The target was an RNHCP domain-containing protein from unclassified Chloroflexota.

Target sequence: MSACKAIMQPIGLTMKRRKNKYGAWSFGELMLIHCCNDCGKISINRIAADDLVEKLMELFSESLSLSVNTRKLLERIGIDILQEEHAKLVVCQLQGVCQH

Starting nanobody, numbered sequentially along the chain: QVQLQESGGGLVQPGGSLRLSCAASGSTSSIQWMGWYRQVPGKERELVATILKSGTTYFADSARGRFTISRGNAKNTVYLQMNNLKPEDTAVYYCWSFSLGGRPRDTWGQGTQVTVSS

All structures and binding outcomes described here were computed, not measured.

The variant with glycine in place of the binder's Leu100, in CDR3, was predicted to grip the target about as tightly as the starting design. Leucine had rested against the target's Gln9, Cys35 and Asn37, whereas glycine only grazed that strand near Gln9. The side chain seemed dispensable, but the edit was not kept.

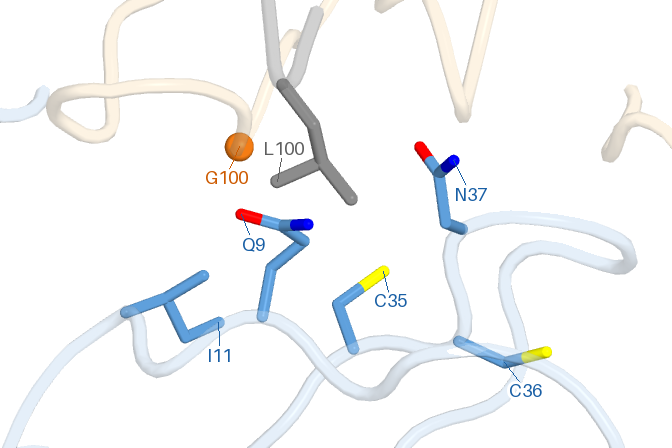
Glycine (orange) in place of Leu100 (gray), near the target's Gln9, Cys35 and Asn37 (blue). Here and below, any dashes link polar atoms that lie close in one sampled model; the discussion ignores those that don't recur across predictions.

Two edits were made together: isoleucine in place of Gln32 in CDR1 and tyrosine in place of Arg103 in CDR3. The predicted outcome was essentially no change. Isoleucine gave up glutamine's hydrogen bonds to the target backbone at Asn37 and Gly40, while tyrosine settled against the target's Glu62. Gains and losses may have cancelled, and neither edit was retained.

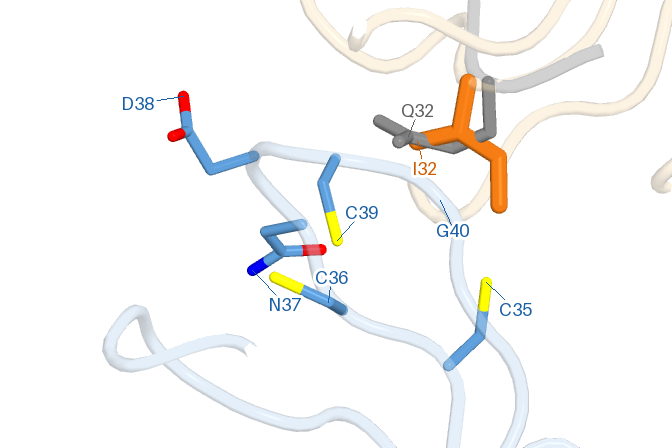
Isoleucine in place of Gln32, beside the target's Cys35, Asn37 and Gly40.

In a word, the prediction for methionine in place of Ser54 in CDR2, with tyrosine in place of Pro104 in CDR3, was worse. Serine had made a backbone hydrogen bond with the target's Cys39, and proline had touched the target's Ile11. The variant could not be placed reliably. Either larger side chain might have crowded its site, and both were discarded.

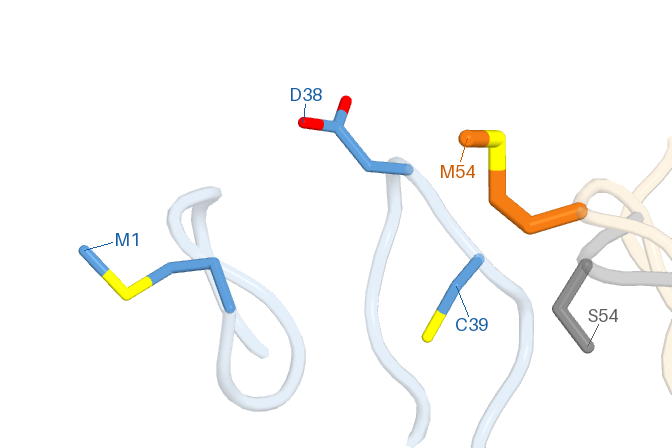
Methionine in place of Ser54, near the target's Asp38 and Cys39.

With glutamine in place of Lys53 in CDR2, predicted binding persisted largely unchanged. Lysine had hydrogen-bonded to the target backbone at Asn37 and lain against Asp38 and Cys39. Glutamine kept only the Cys39 contact, suggesting that the positive charge mattered little. The starting design remained the running best.

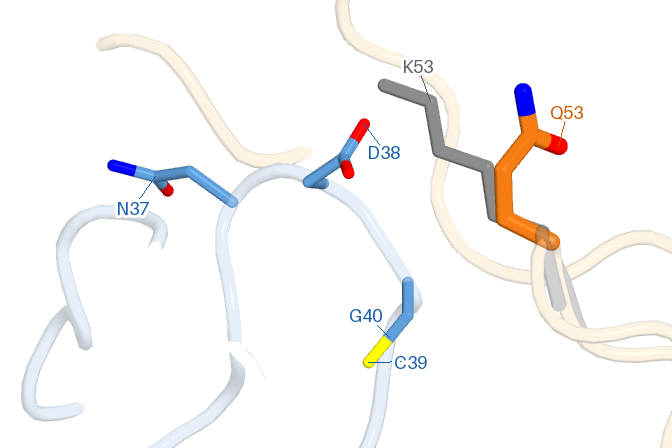
Glutamine in place of Lys53, along the target's Asn37 to Gly40.

Given phenylalanine in place of Trp96 in CDR3, the binder was expected to bind worse. Tryptophan had covered Thr70 and Leu73 on a target helix, and the variant found no dependable arrangement. The smaller ring probably could not fill the same space, so tryptophan stayed.

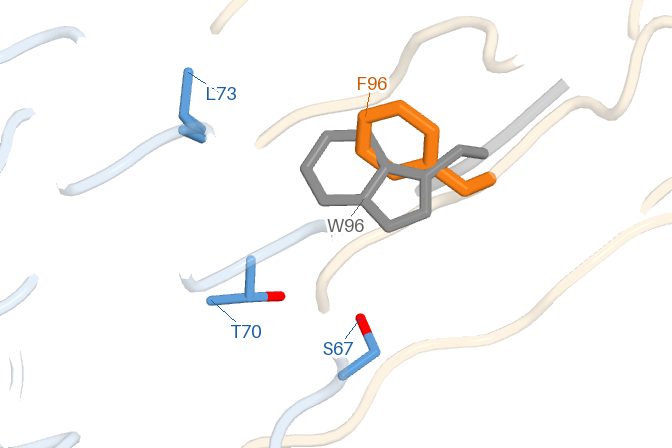
Phenylalanine in place of Trp96, facing the target's Thr70 and Leu73.

Between the running best and the variant with isoleucine in place of Gly102 in CDR3, neither was predicted to be the better binder. The glycine backbone had hydrogen-bonded to the target's Gln9, which isoleucine merely brushed. The added side chain found no real partner and was not adopted.

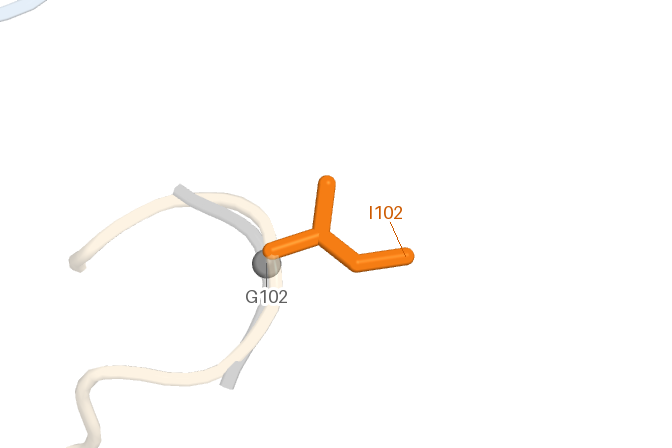
Isoleucine in place of Gly102, with no target residue close enough to be drawn.

The form with tyrosine in place of Phe59 in CDR2 and leucine in place of Phe98 in CDR3 was modelled as holding the target about as firmly. Position 59 lost its backbone hydrogen bond to the target's Arg76, and leucine still reached the target's Thr70 but no longer Ile11. New contacts, including one from the binder's Trp33 to the target's Ile77, may have compensated. The running best stood.

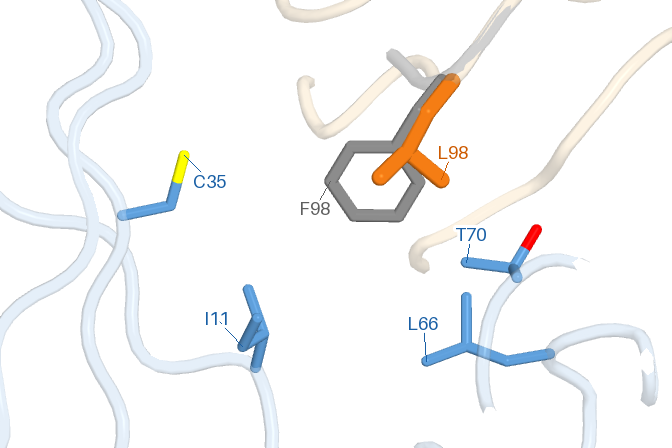
Leucine in place of Phe98, near the target's Ile11 and Thr70.

The next edit put tyrosine in place of Asp106 in CDR3, and the computed result was a steep decline. Aspartate had hydrogen-bonded to the target's Ser67 and Thr70, near the start of a helix, where a carboxylate is often well suited. A bulky neutral ring presumably could not do that job. No credible complex emerged, and aspartate was retained.

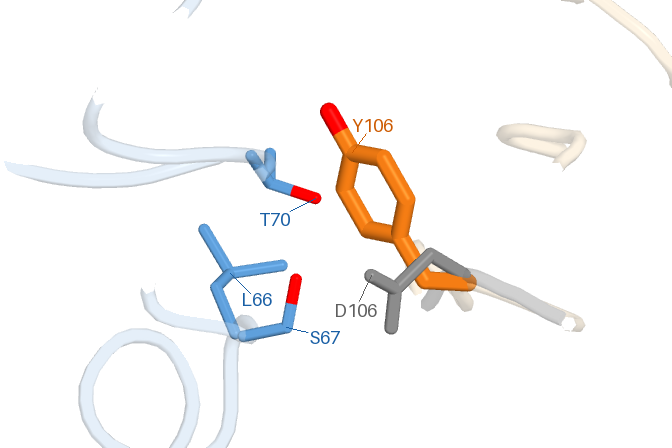
Tyrosine in place of Asp106, laid onto the earlier pose near the target's Ser67 and Thr70.

For tryptophan in place of Leu52 in CDR2, the one-word prediction was better. Leucine had only skimmed the target's Cys39, Gly40 and Lys41. Tryptophan lay against both Lys41 and the target's Ile77, so its broad ring plausibly filled a gap between the strand and helix regions. This variant became the running best.

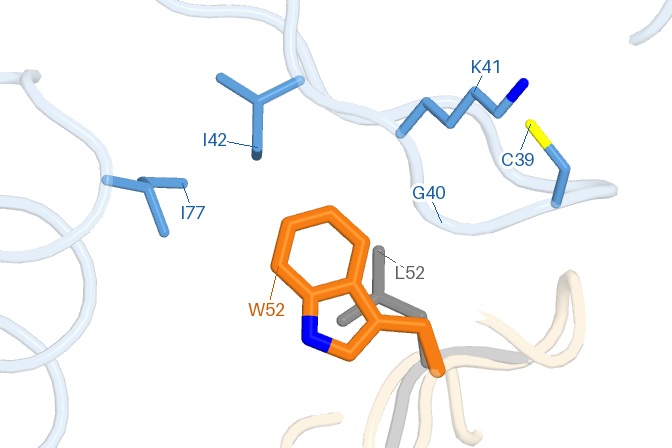
Tryptophan in place of Leu52, among the target's Gly40, Lys41, Ile42 and Ile77.

With glycine in place of Leu100 and tyrosine in place of Gly102, predicted binding improved. Position 100 again surrendered its packing. Position 102 traded a backbone hydrogen bond to the target's Gln9 for contact with Pro10, Lys55 and Leu59, surfaces that suit an aromatic ring and that isoleucine had not reached. The glycine edit had been neutral alone, which pointed toward tyrosine, although glycine may have helped the loop bend. Both edits were carried forward.

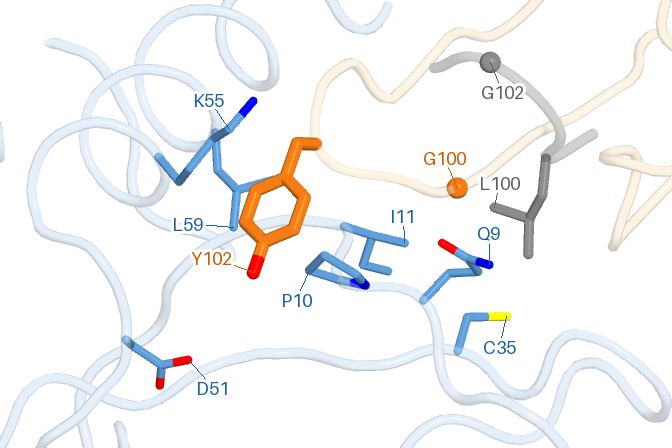
Glycine in place of Leu100 and tyrosine in place of Gly102, near the target's Pro10, Lys55 and Leu59.

Given threonine in place of Lys53 and phenylalanine in place of Tyr102, the binder was expected to bind far worse. Threonine hydrogen-bonded to the target backbone from Asp38 to Gly40, but phenylalanine kept only the target's Lys55, losing Pro10 and Leu59. The binder's Pro104 and Asp106 also left the target's Leu66. CDR3 appeared less well seated, though neither edit could be blamed alone. Both were dropped.

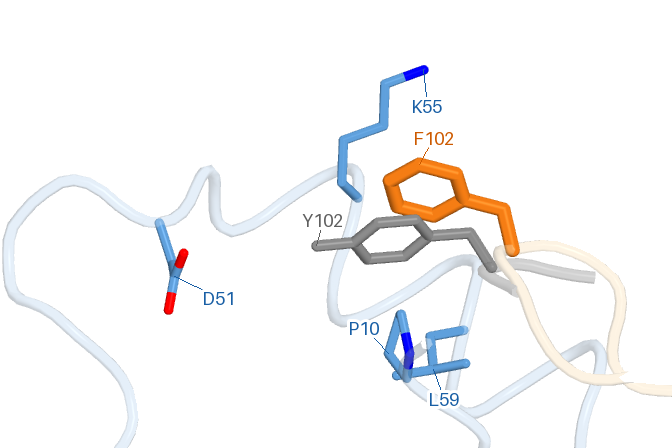
Phenylalanine in place of Tyr102, near the target's Pro10, Lys55 and Leu59.

Of the running best and the variant with threonine in place of Asp106, the running best was by far the better predicted binder. Aspartate had bonded to the target's Ser67 and Thr70 and lain against Leu66, while the variant had no trustworthy placement. Since both a large and a small neutral replacement had fared badly, the carboxylate itself seemed important.

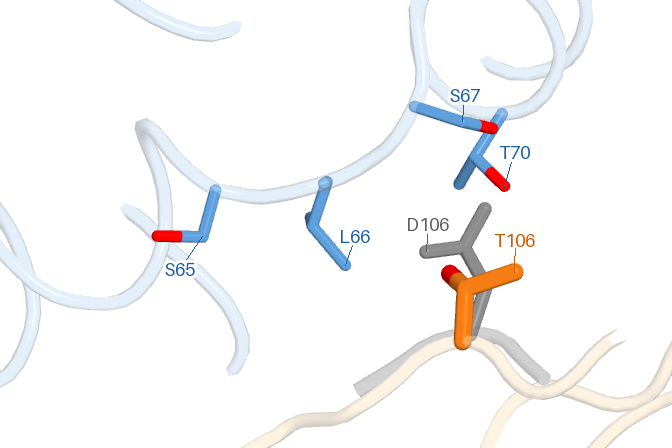
Threonine in place of Asp106, laid onto the earlier pose near the target's Leu66, Ser67 and Thr70.

The form with serine in place of Gln32 and phenylalanine in place of Pro104 was predicted to grip much less tightly, and was set aside. Glutamine had bonded to the target backbone at Cys35 and Cys36, while proline had nestled among the target's Ile11, Leu59, Glu62, Ser63 and Leu66. The variant's position was left uncertain. Serine may have been too short, or the ring too large.

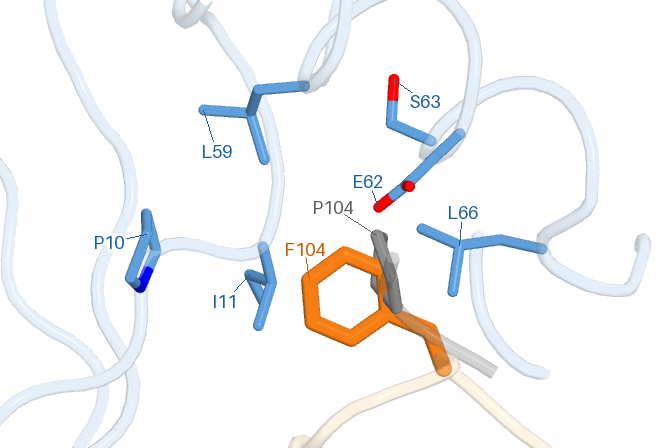
Phenylalanine in place of Pro104, among the target's Ile11, Leu59, Glu62 and Leu66.

A single edit then put isoleucine in place of Pro104, and the computed outcome was an improvement. Isoleucine kept proline's contacts with the target's Ile11, Leu59, Glu62 and Ser63, though not Leu66, and the binder's Trp33 gained contact with Ile11. The contacts alone did not explain the gain, but a branched aliphatic chain may have fitted this hollow better than proline or the aromatic rings tried in pairs. The variant became the running best.

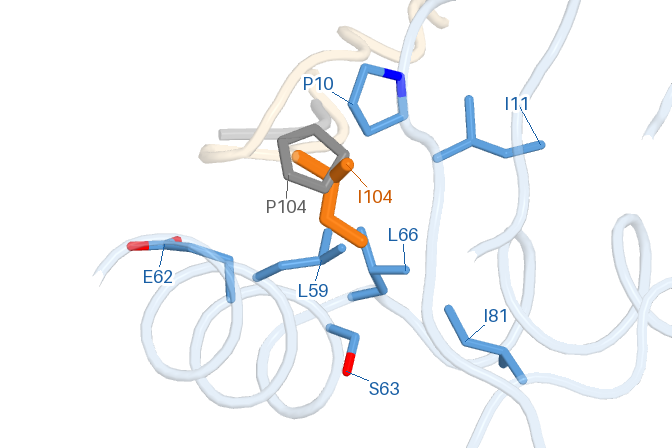
Isoleucine in place of Pro104, among the target's Ile11, Leu59, Glu62 and Ser63.

Summed up briefly, the prediction for arginine in place of Phe98 was much worse. Phenylalanine had sat against the target's Ile11, Leu66 and Thr70, and the variant yielded no convincing complex. Leucine had been tolerated here, so burying a charge in this largely nonpolar patch was the likely problem. Phenylalanine stayed.

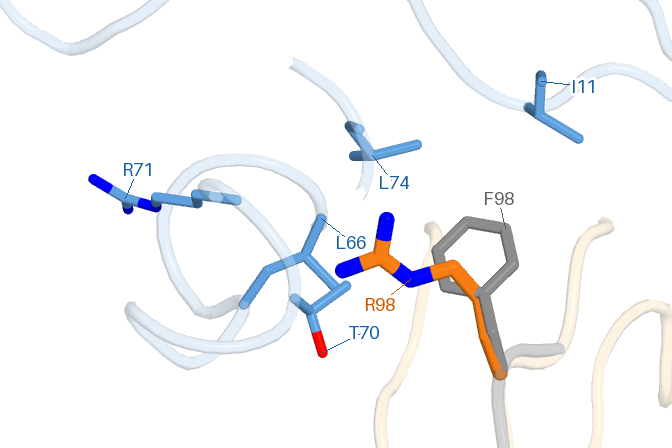
Arginine in place of Phe98, laid onto the earlier pose near the target's Ile11, Leu66 and Thr70.

With methionine in place of Gly101 in CDR3, predicted binding deteriorated sharply. Glycine had formed a backbone hydrogen bond with the target's Pro10. Methionine lost it and only grazed the target's Gln9 and Asn37, while the binder's Trp33 slipped off Ile11 and Ile77. The close approach probably required glycine's small size or flexibility, and the edit was rejected.

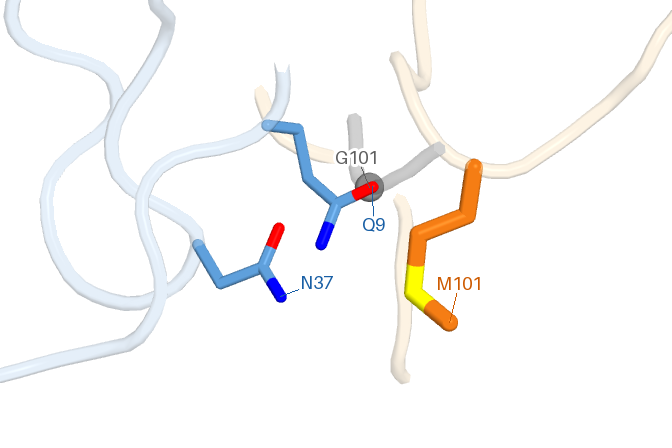
Methionine in place of Gly101, with the old binder laid onto the new pose near the target's Gln9 and Asn37.

Given glutamine in place of Ser54, the binder was expected to bind far worse. Serine had tucked against the target's Asp38 and Cys39, with hydrogen bonds to the backbone of Asn37 and Gly40. The variant could not be positioned with confidence. In line with the earlier methionine pair, this turn seemed to lack room for a long side chain, so serine remained.

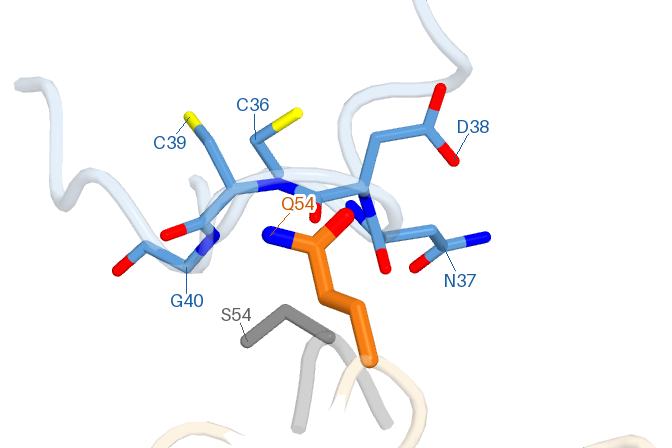
Glutamine in place of Ser54, laid onto the earlier pose beside the target's Asn37 to Gly40.

Between the running best and the variant with histidine in place of Tyr58 in CDR2, the prediction favored neither. Tyrosine had leaned on the target's Leu73, Arg76 and Ile77, whereas histidine made no consistent contact. The contacts did not explain why this loss cost so little, and tyrosine was kept.

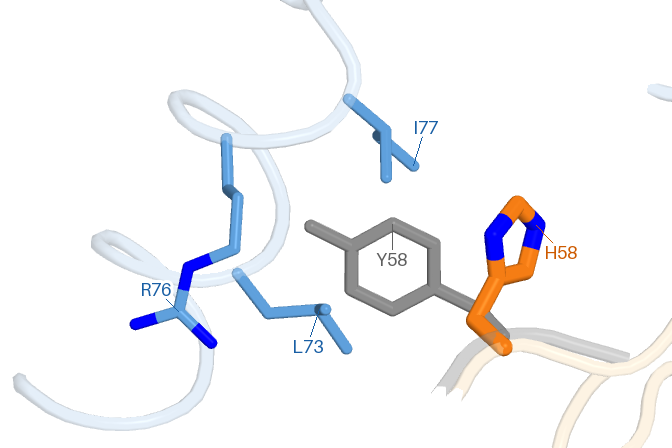
Histidine in place of Tyr58, near the target's Leu73, Arg76 and Ile77.

The overall best design carried Trp52, Gly100, Tyr102 and Ile104. It had a confidently modelled interface and was predicted to bind far better than the starting nanobody.

Final sequence: QVQLQESGGGLVQPGGSLRLSCAASGSTSSIQWMGWYRQVPGKERELVATIWKSGTTYFADSARGRFTISRGNAKNTVYLQMNNLKPEDTAVYYCWSFSGGYRIRDTWGQGTQVTVSS

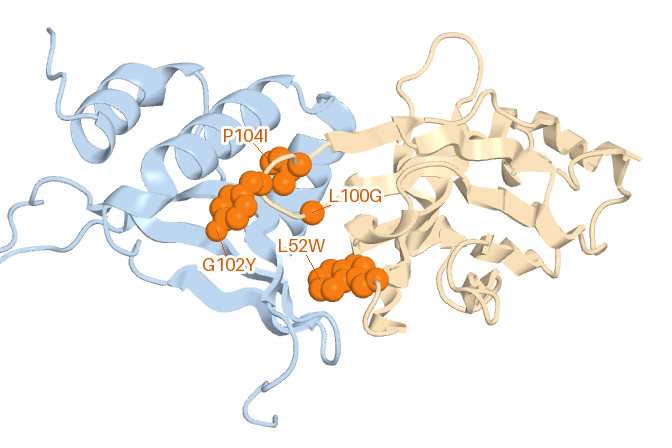
The final complex, with the target pale blue, the binder pale orange and the side chains that differ from the start as orange spheres.

The predictions favored a binder that covered this target's nonpolar patches with side chains of fitting size. That meant tryptophan at binder position 52, against the target's Cys35, Ile42 and Ile77, and at 96, against Thr70 and Leu73. Binder positions 98 and 104 called for a hydrophobic residue and a branched aliphatic one, respectively, around the target's Ile11. Tyrosine at 102, accompanied by glycine at 100, reached the target's Pro10, Lys55 and Leu59.

The favored polar anchors were the binder's Asp106, bonded to the target's Ser67 and Thr70, and the small Ser54 and Gly101, which lay close against the target backbone. The predictions argued against replacing Asp106 with a neutral residue, enlarging 54 or 101, shrinking 96, putting a positive charge at 98 and, less certainly, placing an aromatic ring at 104.